# Substitutions in a nanobody against an Ohtaekwangia sensory module

The target is a four-helix bundle sensory module for signal transduction from Ohtaekwangia, possibly one domain of a larger protein.

Target: MAPTKSILLNPKSNLKEAFWVFLSLAIIGAINLGQQWEERRFSVEYFTAELQCMLKLDQSQTQQMQQINYDFYDKTLKAYTDNLFDASQCSSEIQMLREKRDATMLQVLNDKQKSTWKTLFVYTNCRN

Starting nanobody, numbered sequentially like the target: QVQLQESGGGLVQAGGSLRLSCAASGRTDEIEIMGWFRKAPGKEREFVAAIILSFGFTYYADSVKGRFAFSRDNAKNTVYLQMNSLKPEDTAVYYCVARRALSSSDSDPENYNYWGQGTQVTVSS

Folding the sequences together gives this model.
């Protein structure tokens, strides 16, 4: 239990204790935010690396795919947060996002890579 | 079929802490989101917190941000809500909720949210 505003003991001691409580909460918040950013980065970079390997992407194409995948990750997460307990609407929005992602990715690929894309089974639909 | 069992409610003085638990059983492999709602007398049921399991992302109502913390034990299919710095306004029945994935073969696509029976939290001044 945190002390009330009317602390009757040592005011300097209570101020230092309050400062350490606020600092601890801020550090916990920063650790949690950092873990979410690392999970996002790991997920996006892993999928992008799989695409790079399977499609033989050059460096420019890989950077473009990475940005497409970050955008998809962020928009998919937003679809979940906008529709936390409406599975039908959430699923509909995610399907539209997948179709847009795939269309954007195909614009990055050359004809040989597009042919390889067409032979890949569910890889682009299984992540996120 | 998913069954949810809440526990950990009780009476606590303002400024105190409680930890709620929600254990899921049944077809838990299809659960995408787990969360908490609360219902106070004379008020509509309101969202408290949720975790989106595939993202590991927790989302909180503004009224509880910084005071409540959501956590999960994957091995036990259990989620926890650590409630700190409790206020009399937090007094409510807390309900666990799980949302399952929508399946194309689902015979009841509108029945994808599962609710627990609720656990009473009372914060005295």
């Amino acid at each position: 239990m945190a002390p009330t505003k009317s602390i009757l003991l040592n005011p300097k001691s209570n101020l230092k204790e309050a400062f350490w409580v606020f600092l601890s909460l801020a550090i916990i918040g920063a650790i949690n935010l950092g873990q979410q950013w690392e999970e996002r980065r790991f997920s996006v970079e892993y999928f992008t690396a799989e695409l790079q390997c399977m499609l033989k992407l050059d460096q420019s194409q890989t950077q473009q795919m990475q940005q497409i995948n970050y955008d998809f990750y962020d928009k998919t997460l937003k679809a979940y947060t906008d529709n936390l307990f409406d599975a039908s609407q959430c699923s509909s929005e995610i399907q539209m996002l997948r179709e847009k992602r795939d269309a954007t990715m195909l614009q990055v690929l050359n004809d040989k890579q597009k042919s390889t894309w067409k032979t890949l089974f569910v890889y682009t639909n299984c992540r996120n | 079929q998913v069954q949810l069992q809440e526990s950990g409610g009780g009476l606590v003085q303002a400024g105190g802490s409680l930890r709620l638990s929600c254990a899921a059983s049944g077809r838990t492999d299809e659960i995408e989101i787990m969360g908490w709602f609360r219902k106070a007398p004379g008020k509509e049921r309101e969202f408290v917190a949720a975790i989106i399991l595939s993202f590991g992302f927790t989302y909180y109502a503004d009224s509880v941000k910084g005071r409540f913390a959501f956590s999960r034990d994957n091995a036990k299919n259990t989620v926890y809500l650590q409630m700190n710095s409790l206020k009399p306004e937090d007094t409510a029945v807390y309900y666990c909720v799980a949302r399952r994935a929508l399946s194309s073969s689902d015979s009841d696509p509108e029945n994808y949210n599962y609710w627990g029976q609720g656990t009473q939290v009372t914060v005295s001044s």

Nothing here is measured: all structures and outcomes are computed predictions.

## 1. Gly35 to Ile, Ala50 to Trp, Asn113 to Met

According to the prediction, these substitutions make the binder far worse at holding the target, with no reliable pose. Originally, Gly35 grazes target Phe85, Ala50 rests against target Leu84, and Asn113 hydrogen-bonds to the Phe85 backbone. Crowding around this target loop or losing that bond could be responsible.

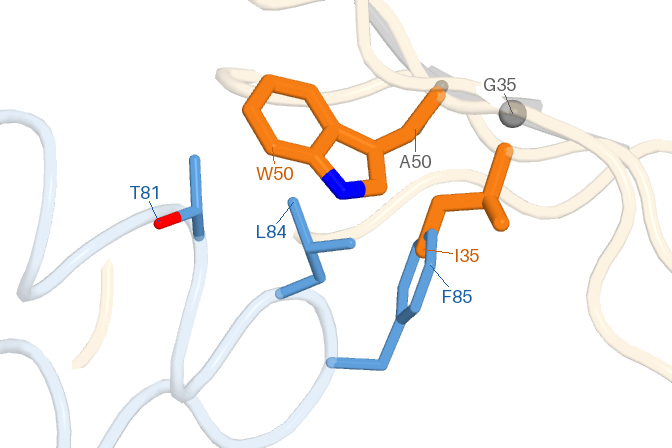
Ala50 to Trp and Gly35 to Ile, overlaid on the earlier pose near target Thr81, Leu84 and Phe85, with old side chains gray, new ones orange and target residues blue. The close-ups each come from a single predicted structure, whose polar contacts are dashed; the discussion ignores those that don't recur across predictions.

## 2. Phe55 to Tyr, Tyr59 to Trp

This pair seems to diminish predicted affinity sharply, leaving the pose uncertain. In CDR2 of the current lead, Phe55 lies against the target's helical Tyr73, Thr76, Leu77 and Tyr80, while Tyr59 meets Leu84. Both replacements are larger, but this trial cannot separate their effects.

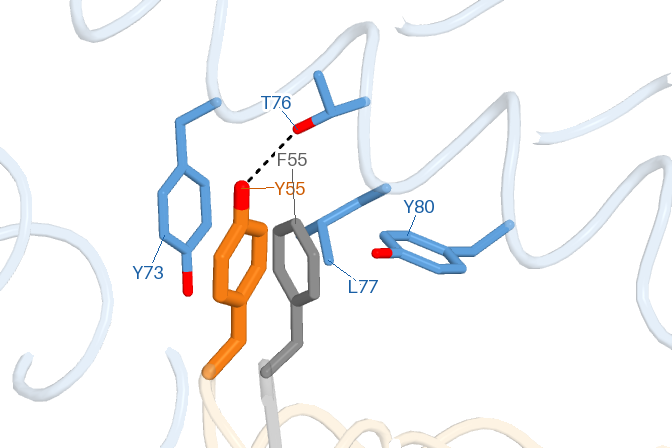
Phe55 to Tyr beside target Tyr73, Thr76, Leu77 and Tyr80.

## 3. Phe55 to Tyr

The modelled effect of Phe55 to Tyr alone is greatly reduced engagement relative to the current lead. No dependable pose emerges. One added hydroxyl is enough, suggesting that, with these neighbors, the ring cannot accommodate a polar tip against the target helix.

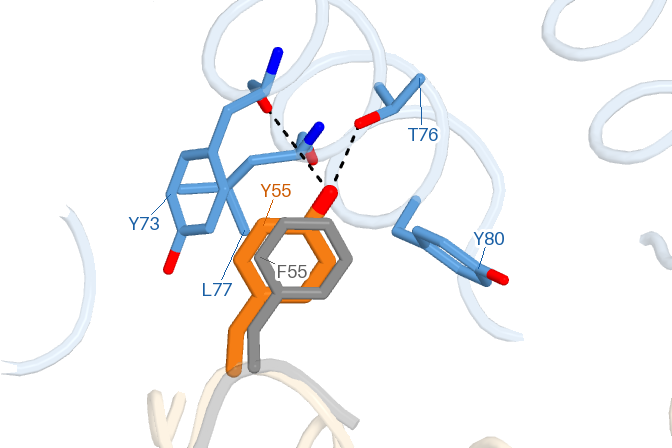
Phe55 to Tyr with target Tyr73, Thr76, Leu77 and Tyr80.

## 4. Glu32 to Arg, Gly35 to Lys, Arg99 to Met

Predicted binding, given these substitutions, drops steeply, and the binder has no settled placement. Its Glu32 had hydrogen-bonded to target Tyr80. Arg99, in CDR3, had touched target Tyr80, Phe85, Ala87 and Cys90 and bonded to the Asn83 and Leu84 backbone. Methionine cannot donate those bonds, and Lys35 would bring charge near target Phe85, so several causes are plausible.

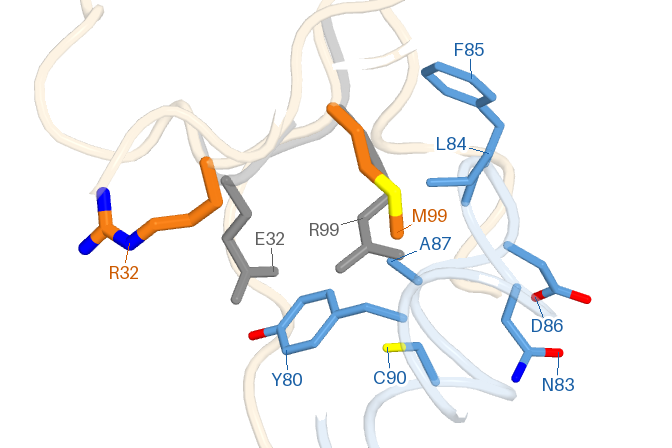
Arg99 to Met and Glu32 to Arg, overlaid on the earlier pose near target Tyr80, Asn83, Leu84 and Phe85.

## 5. Ile52 to Thr, Phe55 to Tyr

With these substitutions, the binder is expected to bind far worse, and its pose is unresolved. Threonine offers less nonpolar surface than Ile52, which covers target Tyr80 and Leu84. Since Tyr55 alone already gives a large loss, threonine's own effect is unknown.

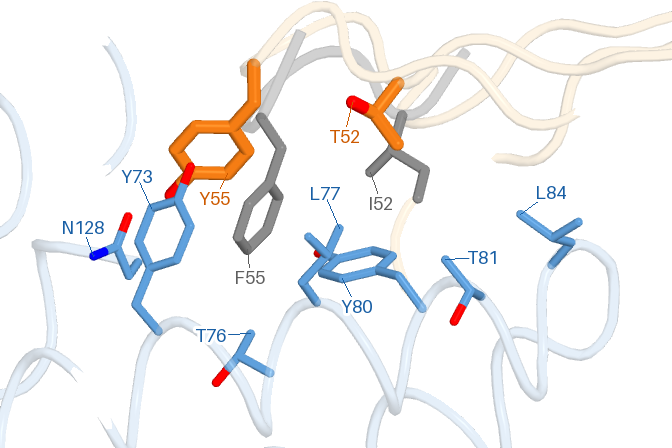
Phe55 to Tyr and Ile52 to Thr, overlaid on the earlier pose near target Tyr73, Leu77, Tyr80 and Leu84.

## 6. Gly56 to Arg

According to the prediction, Gly56 to Arg makes the binder better at holding the target. Glycine has no consistent contact, whereas arginine forms a salt bridge with target Glu39 and a backbone hydrogen bond to target Gln36. Binder Tyr59 also gains contact with target Thr81. The long, positive side chain probably helps by reaching a previously unused negative charge. This variant becomes the current lead.

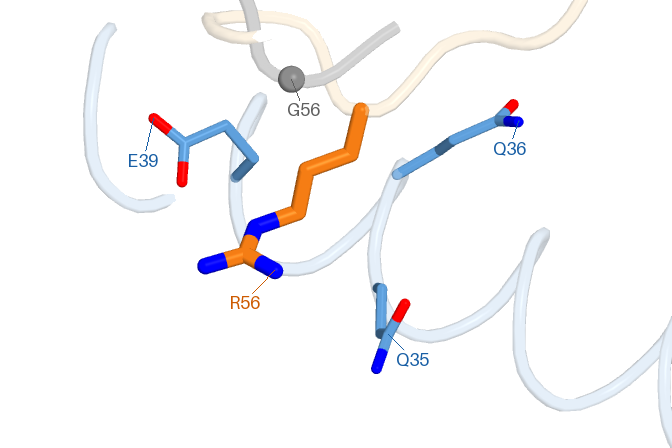
Gly56 to Arg beside target Gln35, Gln36 and Glu39.

## 7. Tyr112 to Trp

Tyr112 to Trp seems to leave predicted affinity about intact. This CDR3 tyrosine rests on target Ala87; tryptophan only brushes Leu84 and Phe85. Binder Asn111 gains contact with target Phe85, including a backbone hydrogen bond, and Ala69 meets target Ile28. Meanwhile, binder Ile33 and Phe37 lose Phe85, and Ile52 loses Leu84. The changes may roughly cancel, and Tyr112 stays.

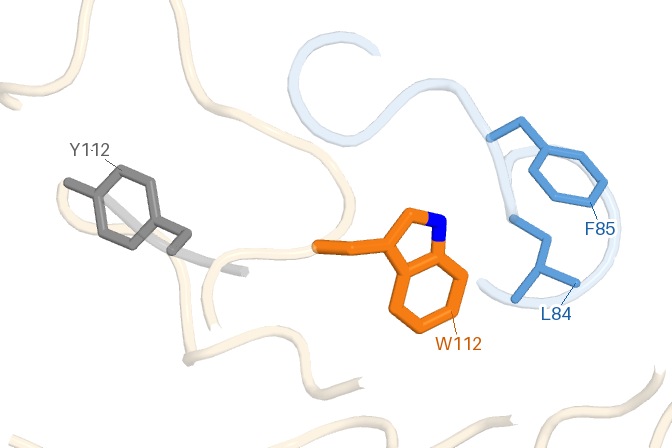
Tyr112 to Trp near target Leu84 and Phe85, with the old binder overlaid on the new pose.

## 8. Ile52 to Phe

The computed effect of Ile52 to Phe is much weaker engagement than in the current lead, without a credible pose. Isoleucine sits against target Tyr80 and Leu84. Phenylalanine is also hydrophobic, so its larger, rigid shape is the likely difficulty.

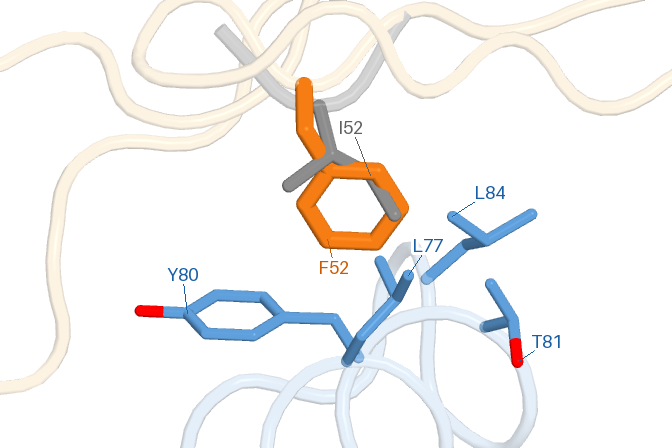
Ile52 to Phe, overlaid on the earlier pose near target Leu77, Tyr80, Thr81 and Leu84.

## 9. Thr58 to Gln, Tyr59 to Leu

Given this pair, predicted binding rises. Thr58 grazes target Gln36, and glutamine lightly touches Asn32 as well. Leu59 keeps tyrosine's contacts with target Thr81 and Leu84, while binder Ala50 loses Leu84. These small differences do not clearly explain the gain, though leucine may fit more comfortably. Both substitutions enter the current lead.

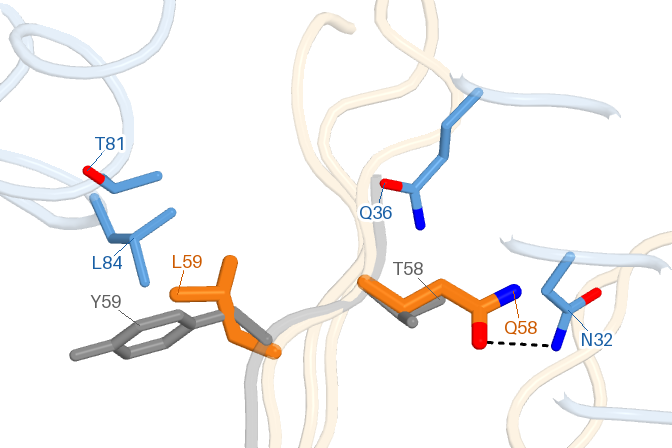
Tyr59 to Leu and Thr58 to Gln beside target Asn32, Gln36, Thr81 and Leu84.

## 10. Phe55 to Tyr, Phe57 to Ala, Leu102 to Asp

Together, these substitutions are expected to make the binder bind better. Tyr55 retains phenylalanine's contacts and adds a hydrogen bond to target Thr76. Ala57 keeps target Leu77 but gives up Thr81. In CDR3, Asp102 touches target Ala87 as well as Ser91, which leucine already reached. Binder Ile33 loses target Tyr80.

The contrast with trial 3 shows that Tyr55 depends on context. A smaller residue at 57 may let the loop position the hydroxyl, although positions 56, 58, 59 and 102 also differ. All three substitutions are carried forward.

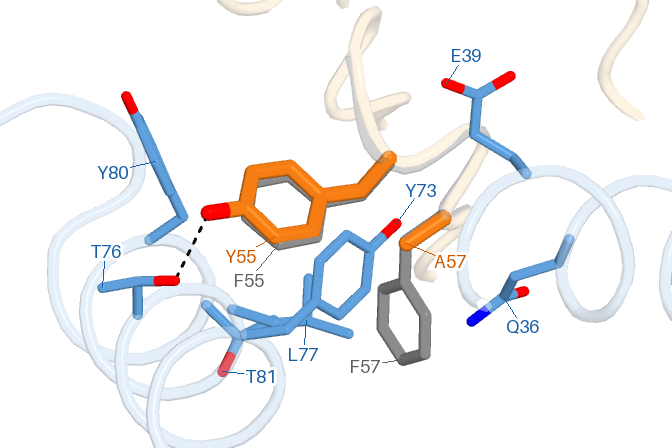
Phe55 to Tyr and Phe57 to Ala near target Tyr73, Thr76, Leu77, Tyr80 and Thr81.

## 11. Tyr55 to Leu

According to the prediction, Tyr55 to Leu leaves the binder much worse at holding the target. Leucine touches the same helical residues but trades the bond to target Thr76 for a backbone bond to Tyr73. The pose shifts: binder Ile33 leaves target Leu84 and Phe85 for Tyr80, Ile52 loses Thr81, and Gln58 gains a backbone bond to target Gln36. An aromatic ring at 55 may keep the interface aligned.

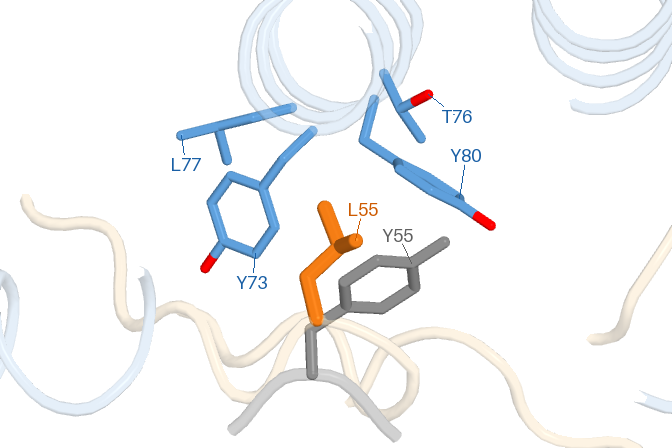
Tyr55 to Leu near target Tyr73, Thr76, Leu77 and Tyr80, with the old binder overlaid on the new pose.

## 12. Ile33 to Ser, Gln58 to Thr

These substitutions seem to diminish modelled affinity greatly, and no convincing pose remains. In the current lead, Ile33 of CDR1 covers target Leu84 and Phe85, and Gln58 now hydrogen-bonds to target Asn32. Serine supplies little hydrophobic surface and threonine has less reach; either could contribute.

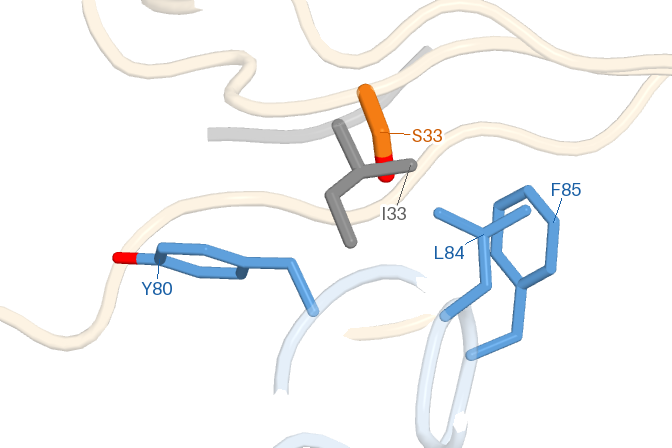
Ile33 to Ser beside target Tyr80, Leu84 and Phe85.

## 13. Arg99 to Glu, Tyr112 to Phe

The predicted effect of this pair is a large fall in engagement, with the pose undetermined. Glutamate cannot donate Arg99's hydrogen bonds to the target's Asn83 and Leu84 backbone. Phe112 removes only a hydroxyl from the ring beside target Ala87. Losing arginine is the likelier cause, though it is not tested alone.

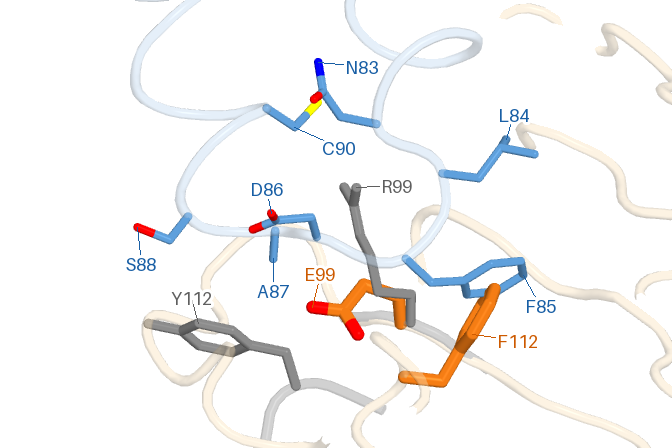
Arg99 to Glu and Tyr112 to Phe, overlaid on the earlier pose near target Asn83, Leu84, Phe85 and Ala87.

## 14. Ala57 to Phe

With Ala57 to Phe, computed binding drops. The restored ring keeps target Leu77 and regains Thr81, so extra contact is not necessarily useful. This reversal supports a role for Ala57 in trial 10, perhaps in making room for the loop carrying Tyr55.

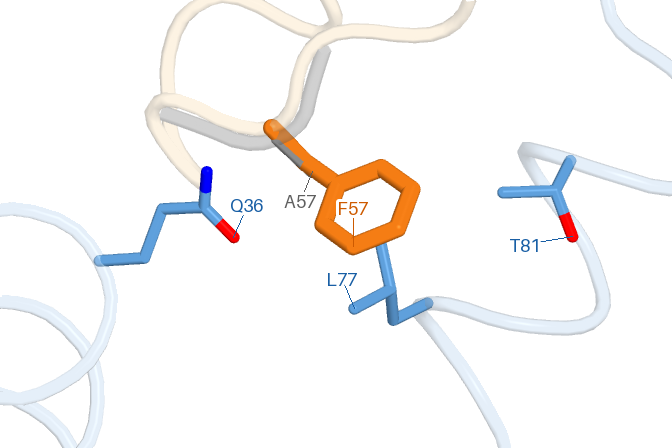
Ala57 to Phe beside target Gln36, Leu77 and Thr81.

## 15. Leu59 to Phe

Leu59 to Phe is expected to make the binder bind far worse. Leucine touches target Thr81 and Leu84, but phenylalanine keeps only Thr81. Tyrosine reached both in an earlier lead, so a ring can fit here, but the present loop appears to suit branched leucine better.

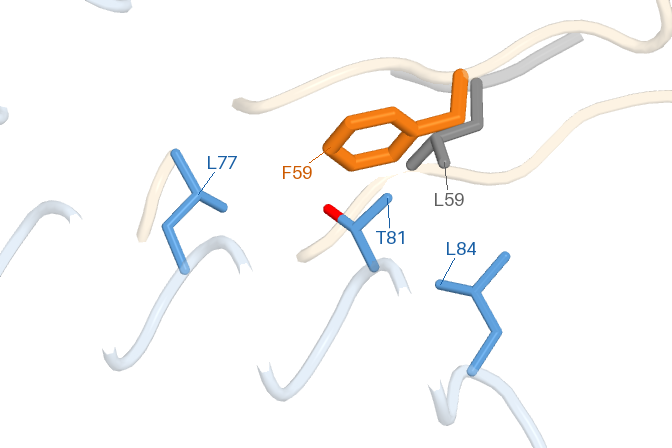
Leu59 to Phe beside target Leu77, Thr81 and Leu84.

## The resulting design

The best design comes from trial 10 and carries Tyr55, Arg56, Ala57, Gln58, Leu59 and Asp102. It is predicted to bind far better than the starting nanobody, with a confidently modelled interface.

Final nanobody: QVQLQESGGGLVQAGGSLRLSCAASGRTDEIEIMGWFRKAPGKEREFVAAIILSYRAQLYADSVKGRFAFSRDNAKNTVYLQMNSLKPEDTAVYYCVARRADSSSDSDPENYNYWGQGTQVTVSS

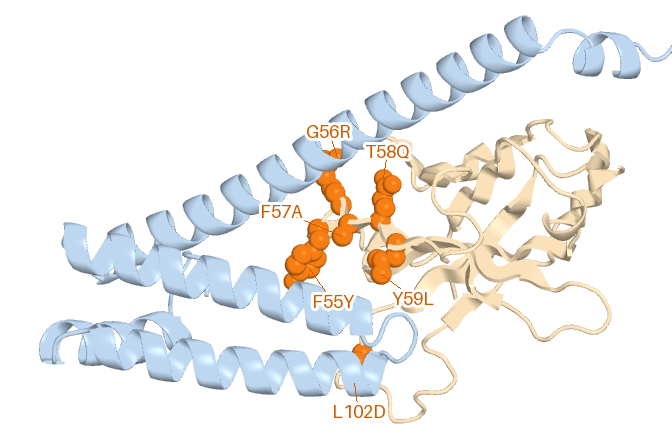
The final complex, with the target pale blue, the binder pale orange and side chains that differ from the start as orange spheres.

## What the target wants

The predictions favor a close hydrophobic fit around target Leu84 and Phe85, supplied by binder Ile33, Ala50, Ile52, Leu59 and Val97 and framework Phe37 and Phe47. They retain hydrogen bonds to that loop's backbone from Arg99 and Asn113, and to target Tyr80 from Glu32, although these residues are only changed in combinations.

Along the target helices, the predictions favor an aromatic residue at binder position 55, with tyrosine bonding to Thr76 in the remodelled CDR2. They also favor arginine at 56 facing target Glu39, and a small side chain at 57. Gln58 and Asp102 accompany gains, but their individual value is unresolved.

The predictions disfavor phenylalanine at 52, and in the final loop at 57 or 59, as well as leucine at 55 and tyrosine at 55 in the otherwise unchanged starting nanobody.